# Reading a minibinder interface on a chorismate–pyruvate lyase family protein

The starting design is a 68-residue helical minibinder aimed at a chorismate–pyruvate lyase family protein from Halomicrobium salinisoli.

Target: MAEDSELRRLLTELQEVCDPPLSPAERILLTTDGTVTRALESLALAPVDVDIVRREVENSTLYRCVTLEPESSRPAITAKTEVDLDAVGGALERKLLSDHRGLGRLLYEGEFETRRDIREIDYQKEAPRFVSESRGPYLTRWYTISLDGEEFTSITEYFSRPELRDLCTRSRTQGQK

Starting binder: DRERLRAALRREAGGNERLEAIFEAFLERFFAGDPQALHRLWLLEDRVPAEDAPTVRRAMNLFKEARR

Predicted starting complex, target first:
């Protein structure tokens, strides 16, 4: 994992290019070492659907694109994942190939000792092509996960700033009473 | 080796001059030891026109093979 001071530096640098500046929710989401699905559920105060929009295996690498869509909403977070199947153990590889649930959940349920390292956070106006139903601009987060000291996956998450803003406004209104 | 990979990348680009230039730039980064080179190429797959995405994926696989 990145050091806490390094994460604060990345956030500070990102805030210098973002307009508007990062919200508290965005800062928390970009730096959480827990699952973003649970974080998004807490933000939305609603269930989040995880939909696999693209999944393929090529050259012993699993490529996945997923959307995280809060109830009655457009996708707020999307993720592009690359998993080196040669680097994982047979049991984990089998689960990844047969289970459509999120990678973080599979790792947690299997009690694997993993290390997450945030490599980059960034700002981007354009959506990746696999995200057609949400609005930009986006915040991006790239991180890797290692098992037993070996990196086995690379994940890039795209956070729709307008959709996150709308969720914060809506859930605050619902929570008032 | 570098020249073998360059030739394979040019074949994949198939005369697309923009992709050729892009792949050449990544080739330089890859052999300079840039740890982000493959990641950036992987992200590019979803930023190029849809008709070019398979070519970018095949280029990425060539880089992965050369890394072995």
């Amino acid at each position: 994992m990145a050091e806490d001071s390094e994460l604060r530096r990345l956030l500070t640098e990102l805030q210098e290019v973002c307009d508007p500046p990062l919200s508290p929710a965005e800062r928390i989401l970009l730096t959480t070492d827990g699952t973003v699905t649970r974080a998004l559920e807490s933000l939305a105060l609603a269930p989040v659907d995880v939909d696999i929009v693209r999944r393929e295996v090529e050259n012993s690498t699993l490529y996945r694109c997923v959307t995280l869509e809060p109830e009655s909403s457009r996708p707020a977070i999307t993720a592009k994942t690359e998993v080196d199947l040669d680097a994982v153990g047979g049991a984990l590889e089998r689960k990844l190939l047969s289970d459509h649930r999120g990678l973080g959940r599979l790792l947690y349920e299997g009690e694997f000792e993993t290390r997450r390292d945030i490599r980059e956070i960034d700002y981007q106006k354009e959506a990746p092509r696999f995200v057609s139903e949400s609005r930009g601009p986006y915040l991006t987060r790239w991180y890797t996960i290692s098992l037993d000291g070996e990196e086995f996956t690379s994940i890039t998450e795209y956070f729709s700033r307008p959709e996150l803003r709308d969720l914060c406004t809506r859930s605050r209104t619902q929570g008032q009473k | 080796d570098r020249e073998r990979l360059r030739a394979a990348l040019r074949r994949e680009a198939g005369g697309n001059e923009r992709l050729e230039a892009i792949f050449e730039a990544f080739l330089e980064r890859f052999f300079a030891g840039d740890p982000q080179a493959l990641h950036r190429l992987w992200l590019l797959e979803d930023r190029v026109p849809a008709e070019d995405a398979p070519t970018v994926r095949r280029a990425m696989n060539l880089f992965k093979e050369a890394r072995r």

The binder's third and fourth helices lie across the target's β-strands, meeting aromatic side chains, many charged ones and the loop around target R129. Every structure and binding outcome here is computed, not measured.

Each variant is compared with the parent, the best design so far. Changes always name binder residues.

## 1. R47E+V48A+A50D+R57Q

R47 grazes target Q124 and R129. V48 makes a backbone hydrogen bond to that arginine, and A50 rests against it. R57 pairs with target E56 and E58 and touches Y63. What is the expected outcome?

Result: Probably diminished binding. No reliable pose emerges. Losing R57's charge may contribute, but the four changes cannot be separated.

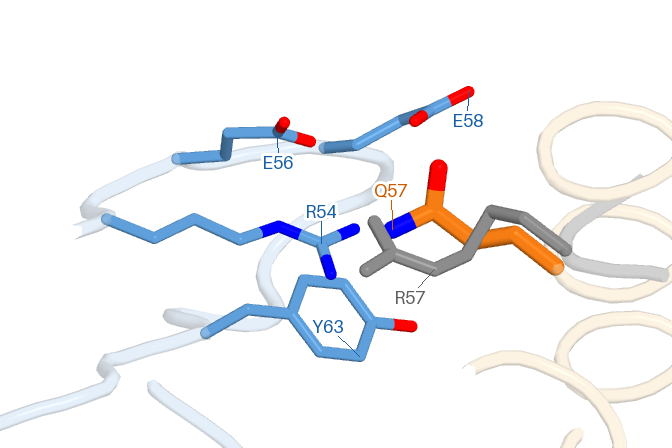
R57Q near target R54, E56, E58 and Y63, with the old side chain gray, the new one orange and target residues blue. Dashes in these pictures mark polar contacts in a single prediction; a bond that most other predictions lack is treated as absent in the text.

## 2. L43Y

L43, in helix 3, sits against target T156. True or false: tyrosine would boost predicted affinity.

Result: False; it stays about level, and the parent remains. The pose is uncertain, so how the ring fits is unknown.

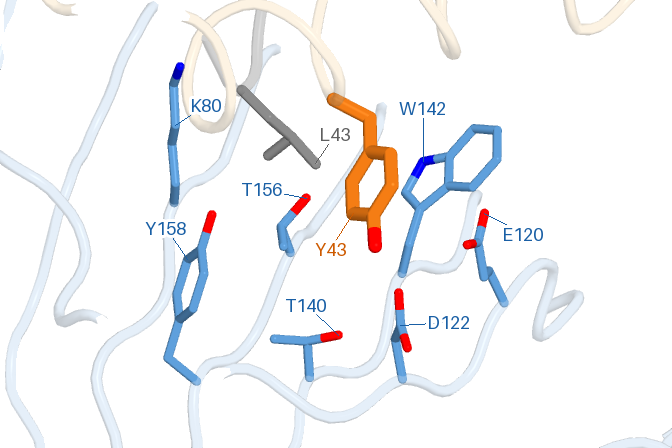
L43Y near target K80, W142, T156 and Y158.

## 3. L43I+D46P+V48I+R57K

L43 touches target T156, V48 bonds to R129, and R57 pairs with E56 and E58. D46 forms salt bridges with target R54 and K80 and a backbone bond with R129. Keep, cut or indifferent?

Result: Cut; predicted binding worsens, with no dependable pose. Proline, lacking both charge and a backbone NH, is one suspect.

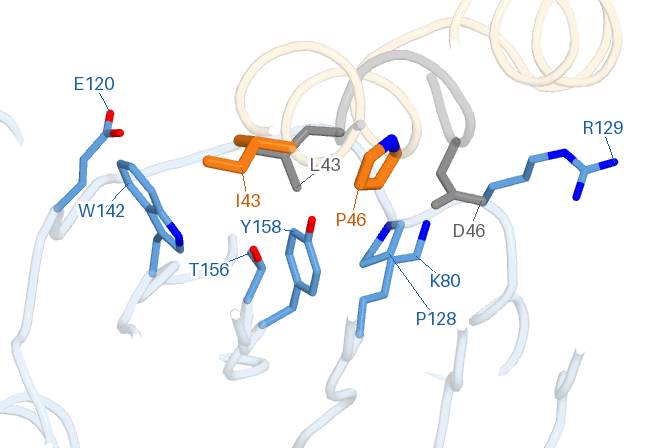
D46P and L43I near target K80, P128, R129 and T156.

## 4. R40P

R40, in helix 3, forms a salt bridge with target E120. Any predicted binding penalty?

Result: Yes, a penalty, and the binder's placement is unclear. Proline removes the positive charge and may distort the helix.

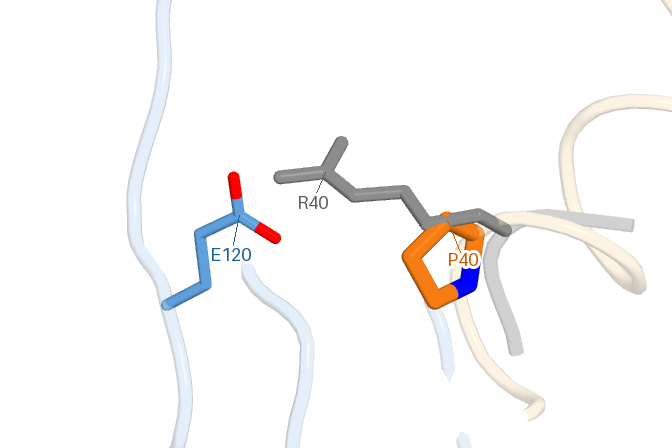
R40P beside target E120.

## 5. D46A

D46, late in helix 3, pairs with target R54 and K80 and contacts the P128–F130 loop. What outcome is expected?

Result: Probably weaker binding. No trustworthy pose is found. Alanine suits helices but cannot balance positive charges, which suggests the carboxylate matters.

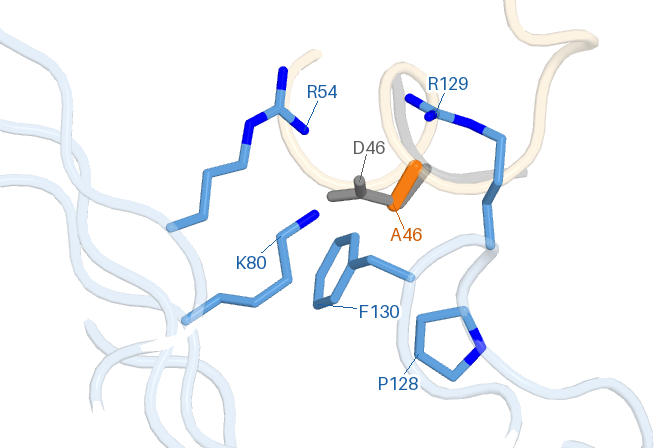
D46A near target R54, K80, P128, R129 and F130.

## 6. A50E

A50, in helix 4, rests against target R129. True or false: glutamate would raise predicted affinity.

Result: False; it is about level, so the parent stays. E50 only brushes the arginine. Nearby opposite charges do not guarantee a salt bridge.

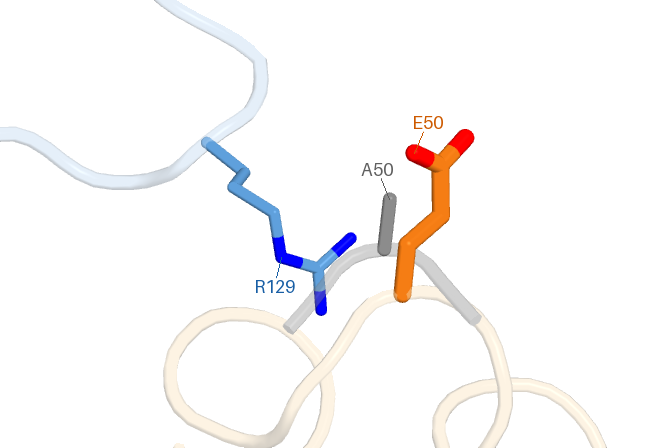
A50E beside target R129.

## 7. R40K

R40 pairs with target E120. Keep, cut or indifferent to lysine?

Result: Keep; predicted binding improves, making this the parent. K40 reaches both target E120 and D122, so its compact charged tip may fit this acidic patch better.

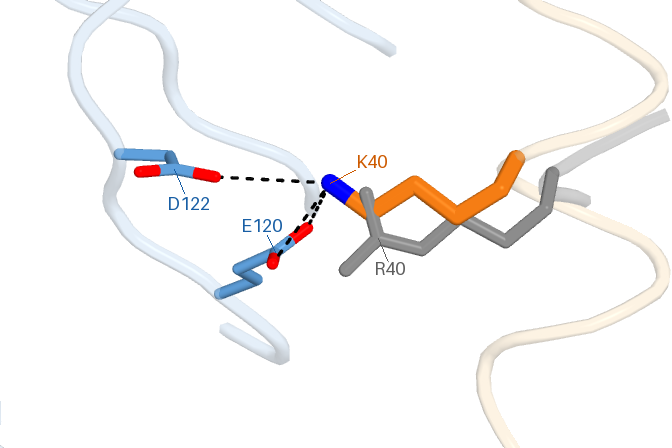
R40K beside target E120 and D122.

## 8. K64S

K64, in helix 4, forms a salt bridge with target E82. Is a binding penalty predicted?

Result: Yes, and the pose becomes uncertain. Short, neutral serine cannot replace the salt bridge, which this parent may depend on.

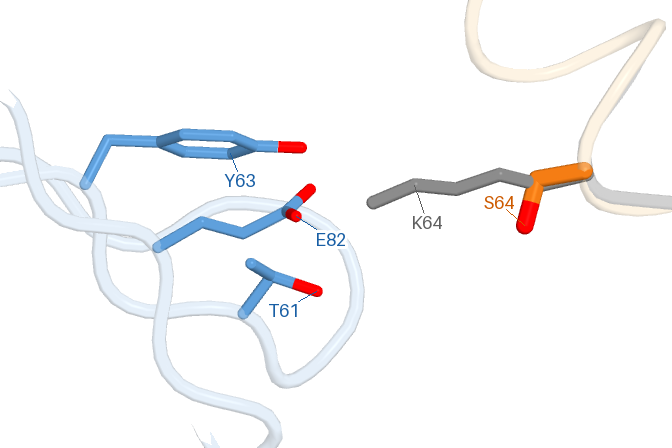
K64S, laid onto the parent's pose, near target T61, Y63 and E82.

## 9. P35K+Q36Y+K64S+E65A

In the loop before helix 3, P35 skims target W142 and Q36 lies against it. K64 pairs with target E82, while E65 has no steady partner. What is the expected outcome?

Result: Probably improved binding, and this becomes the parent. K35 pairs with target E151. Y36 covers target W142 and T144 and hydrogen-bonds to R119 and E151. S64 bonds to target N59, which A65 grazes, and binder H39 now bonds to target E82. Since K64S alone was unfavorable, the other changes probably compensate for it.

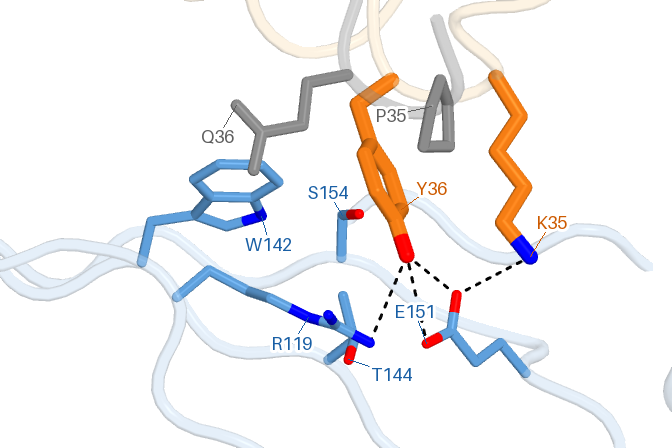
Q36Y and P35K near target R119, W142, T144 and E151, with the old binder laid onto the new pose.

## 10. W42F

W42, in helix 3, nestles against target Y63, C65 and K80–E82, with a backbone hydrogen bond to K80. True or false: phenylalanine would boost predicted affinity.

Result: True, it goes up, and F42 is carried forward with the same contacts. Binder L43 and D46 now press against target K80, although H39 loses target E82. The smaller ring may let the helix settle closer.

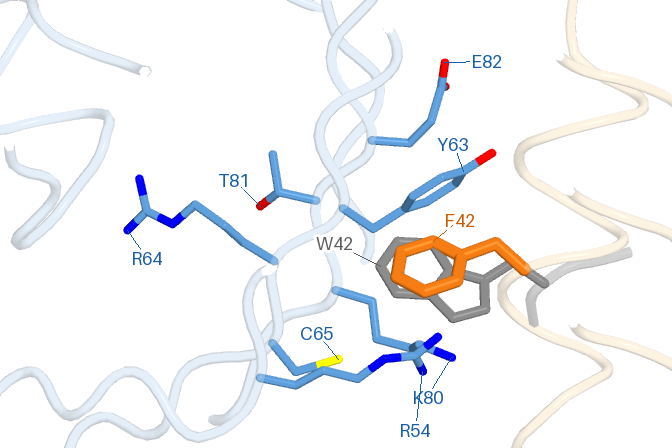
W42F among target Y63, C65, K80, T81 and E82.

## 11. K35Q+E45R+D46E+R68K

K35 pairs with target E151, E45 with R54 and K80, and D46 with K80. The terminal R68 contacts target N59, S60 and D86. Keep, cut or indifferent?

Result: Cut; predicted binding worsens sharply, with no reliable pose. Placing arginine at 45 beside positive target residues is a plausible cause, though untested alone.

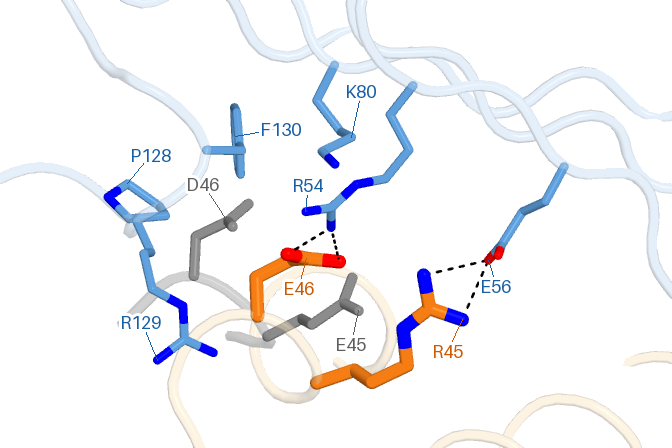
D46E and E45R near target R54, K80 and R129.

## 12. Y36N+M60V+S64Q+A65I

Y36 lies against target W142, T144 and E151, and M60 against Y63. S64 bonds to target N59, which A65 grazes. Any predicted penalty?

Result: Yes, a large one. N36 retains only target W142, V60 scarcely reaches Y63, and binder K35 loses its salt bridge. Q64 bonds to target Y63 and E82, while I65 still skims N59. The new bonds apparently cannot offset the lost packing.

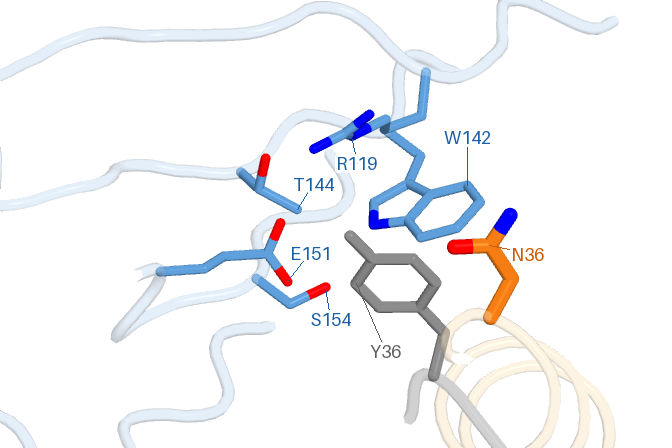
Y36N near target R119, W142, T144 and E151.

## 13. L43A

L43 now touches target K80 and T156. What outcome is expected?

Result: Probably much weaker binding, with no convincing pose. Tyrosine was about neutral in an earlier parent, so this position likely needs bulk that alanine lacks.

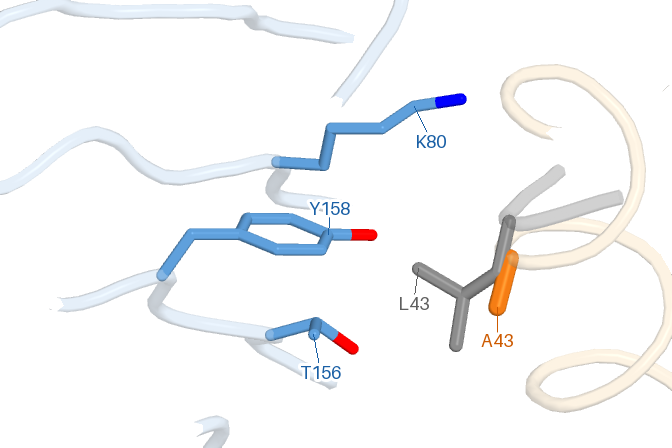
L43A near target K80, T156 and Y158.

## 14. Y36F

Y36 covers target W142 and T144, and both touches and hydrogen-bonds to E151. True or false: phenylalanine would raise predicted affinity.

Result: False; it stays about level, and Y36 is retained. F36 loses the hydrogen bond but keeps the packing and adds target R119. The ring seems to matter more than the hydroxyl.

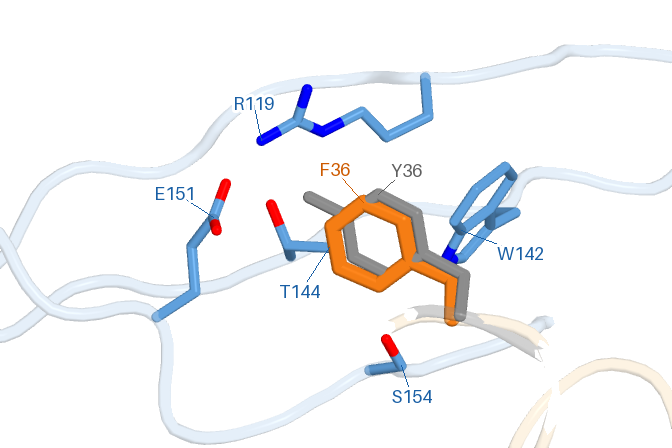
Y36F near target R119, W142, T144 and E151.

## 15. K35E+F42L+E45K+R57Y

K35 pairs with target E151, and E45 with R54 and K80. F42 sits among target Y63, C65 and K80–E82, while R57 lies near the like-charged target R54. Keep, cut or indifferent?

Result: Cut; predicted binding falls steeply, and the pose is unresolved. Two charge reversals could turn attraction into repulsion, though either other change may share the blame.

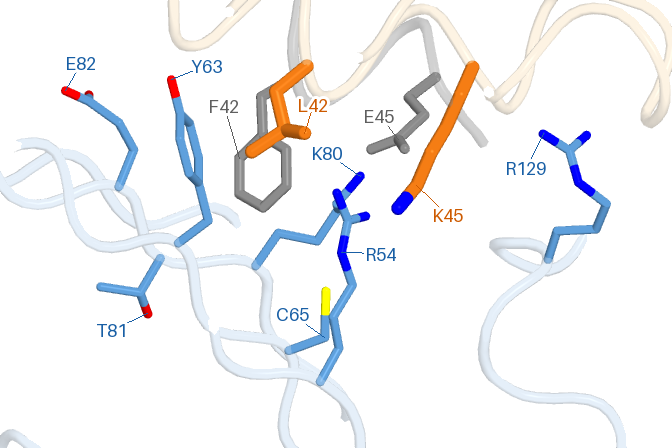
F42L and E45K, laid onto the parent's pose, near target R54, Y63, C65 and K80.

## 16. E20R+L38Q+R47E+M60L

E20, in helix 2, has no steady target contact. L38 touches target E82, R47 touches Q124, and M60 touches Y63. Any predicted penalty?

Result: None; it is a bonus, and this becomes the parent. Q38 hydrogen-bonds to target T61, Y63 and E82, and L60 stays against Y63. E47 makes only glancing contacts, and R20 no steady ones. Binder H39 regains target E82, while D46 takes over target R54 from E45. Glutamine plausibly suits this polar patch, but no change is isolated.

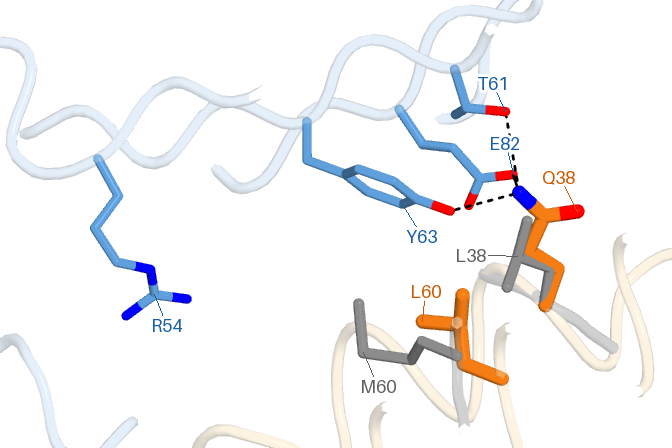
L38Q and M60L near target R54, T61, Y63 and E82.

## 17. D46L

D46 now forms salt bridges with target R54, K80 and R129 and rests against P128 and F130. What is the expected outcome?

Result: Probably greatly diminished binding, without a dependable pose. Leucine has similar branching but no charge, so, like alanine, it likely leaves the basic cluster unsatisfied.

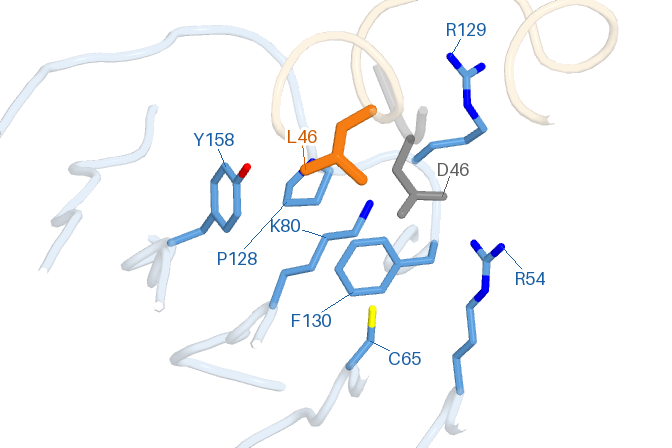
D46L among target R54, K80, P128, R129 and F130.

## 18. H39K

H39, in helix 3, hydrogen-bonds to target E82 and T156 and touches W142, S154 and I155. True or false: lysine would boost predicted affinity.

Result: False; it drops sharply, and no reliable placement emerges. Flexible lysine probably cannot match the histidine ring's combined packing and hydrogen bonding.

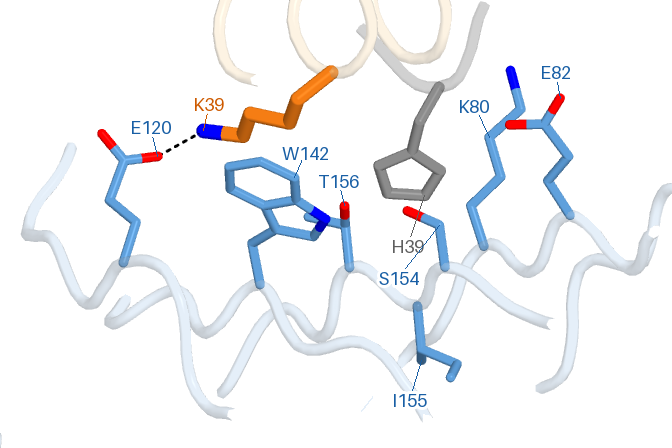
H39K near target E82, W142, S154, I155 and T156.

## What this target wants

The best design is variant 16, which carries forward the changes from variants 7, 9 and 10. Its interface is confidently modelled, and its predicted binding is far better than the start's.

Final binder: DRERLRAALRREAGGNERLRAIFEAFLERFFAGDKYAQHKLFLLEDEVPAEDAPTVRRALNLFSAARR

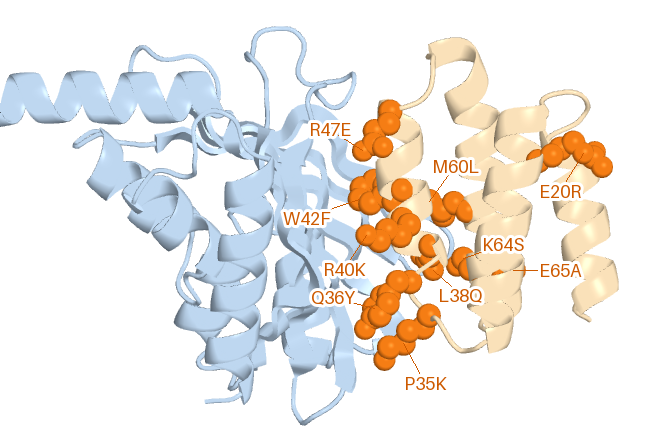
The final complex, with the target pale blue, the binder pale orange and side chains that differ from the start as orange spheres.

The predictions favor an interface carried by helix 3. Binder position 39 suits histidine, between target E82 and W142. Position 42 prefers phenylalanine to tryptophan beside target Y63 and C65, and 43 needs bulk against target K80 and T156. Position 46 calls for aspartate facing target R54, K80 and R129, while 40 prefers lysine near target E120.

Around these, the models favor an aromatic ring at binder 36 over target W142. With less direct evidence, they support lysine at 35 by target E151, glutamine at 38 by E82, arginine at 57 by E56 and E58, and leucine at 60 on Y63.

The predictions argue against proline at 40, lysine at 39, alanine at 43 and losing the charge at 46. A positive charge at 45 also looks risky, though it was tried only alongside other changes.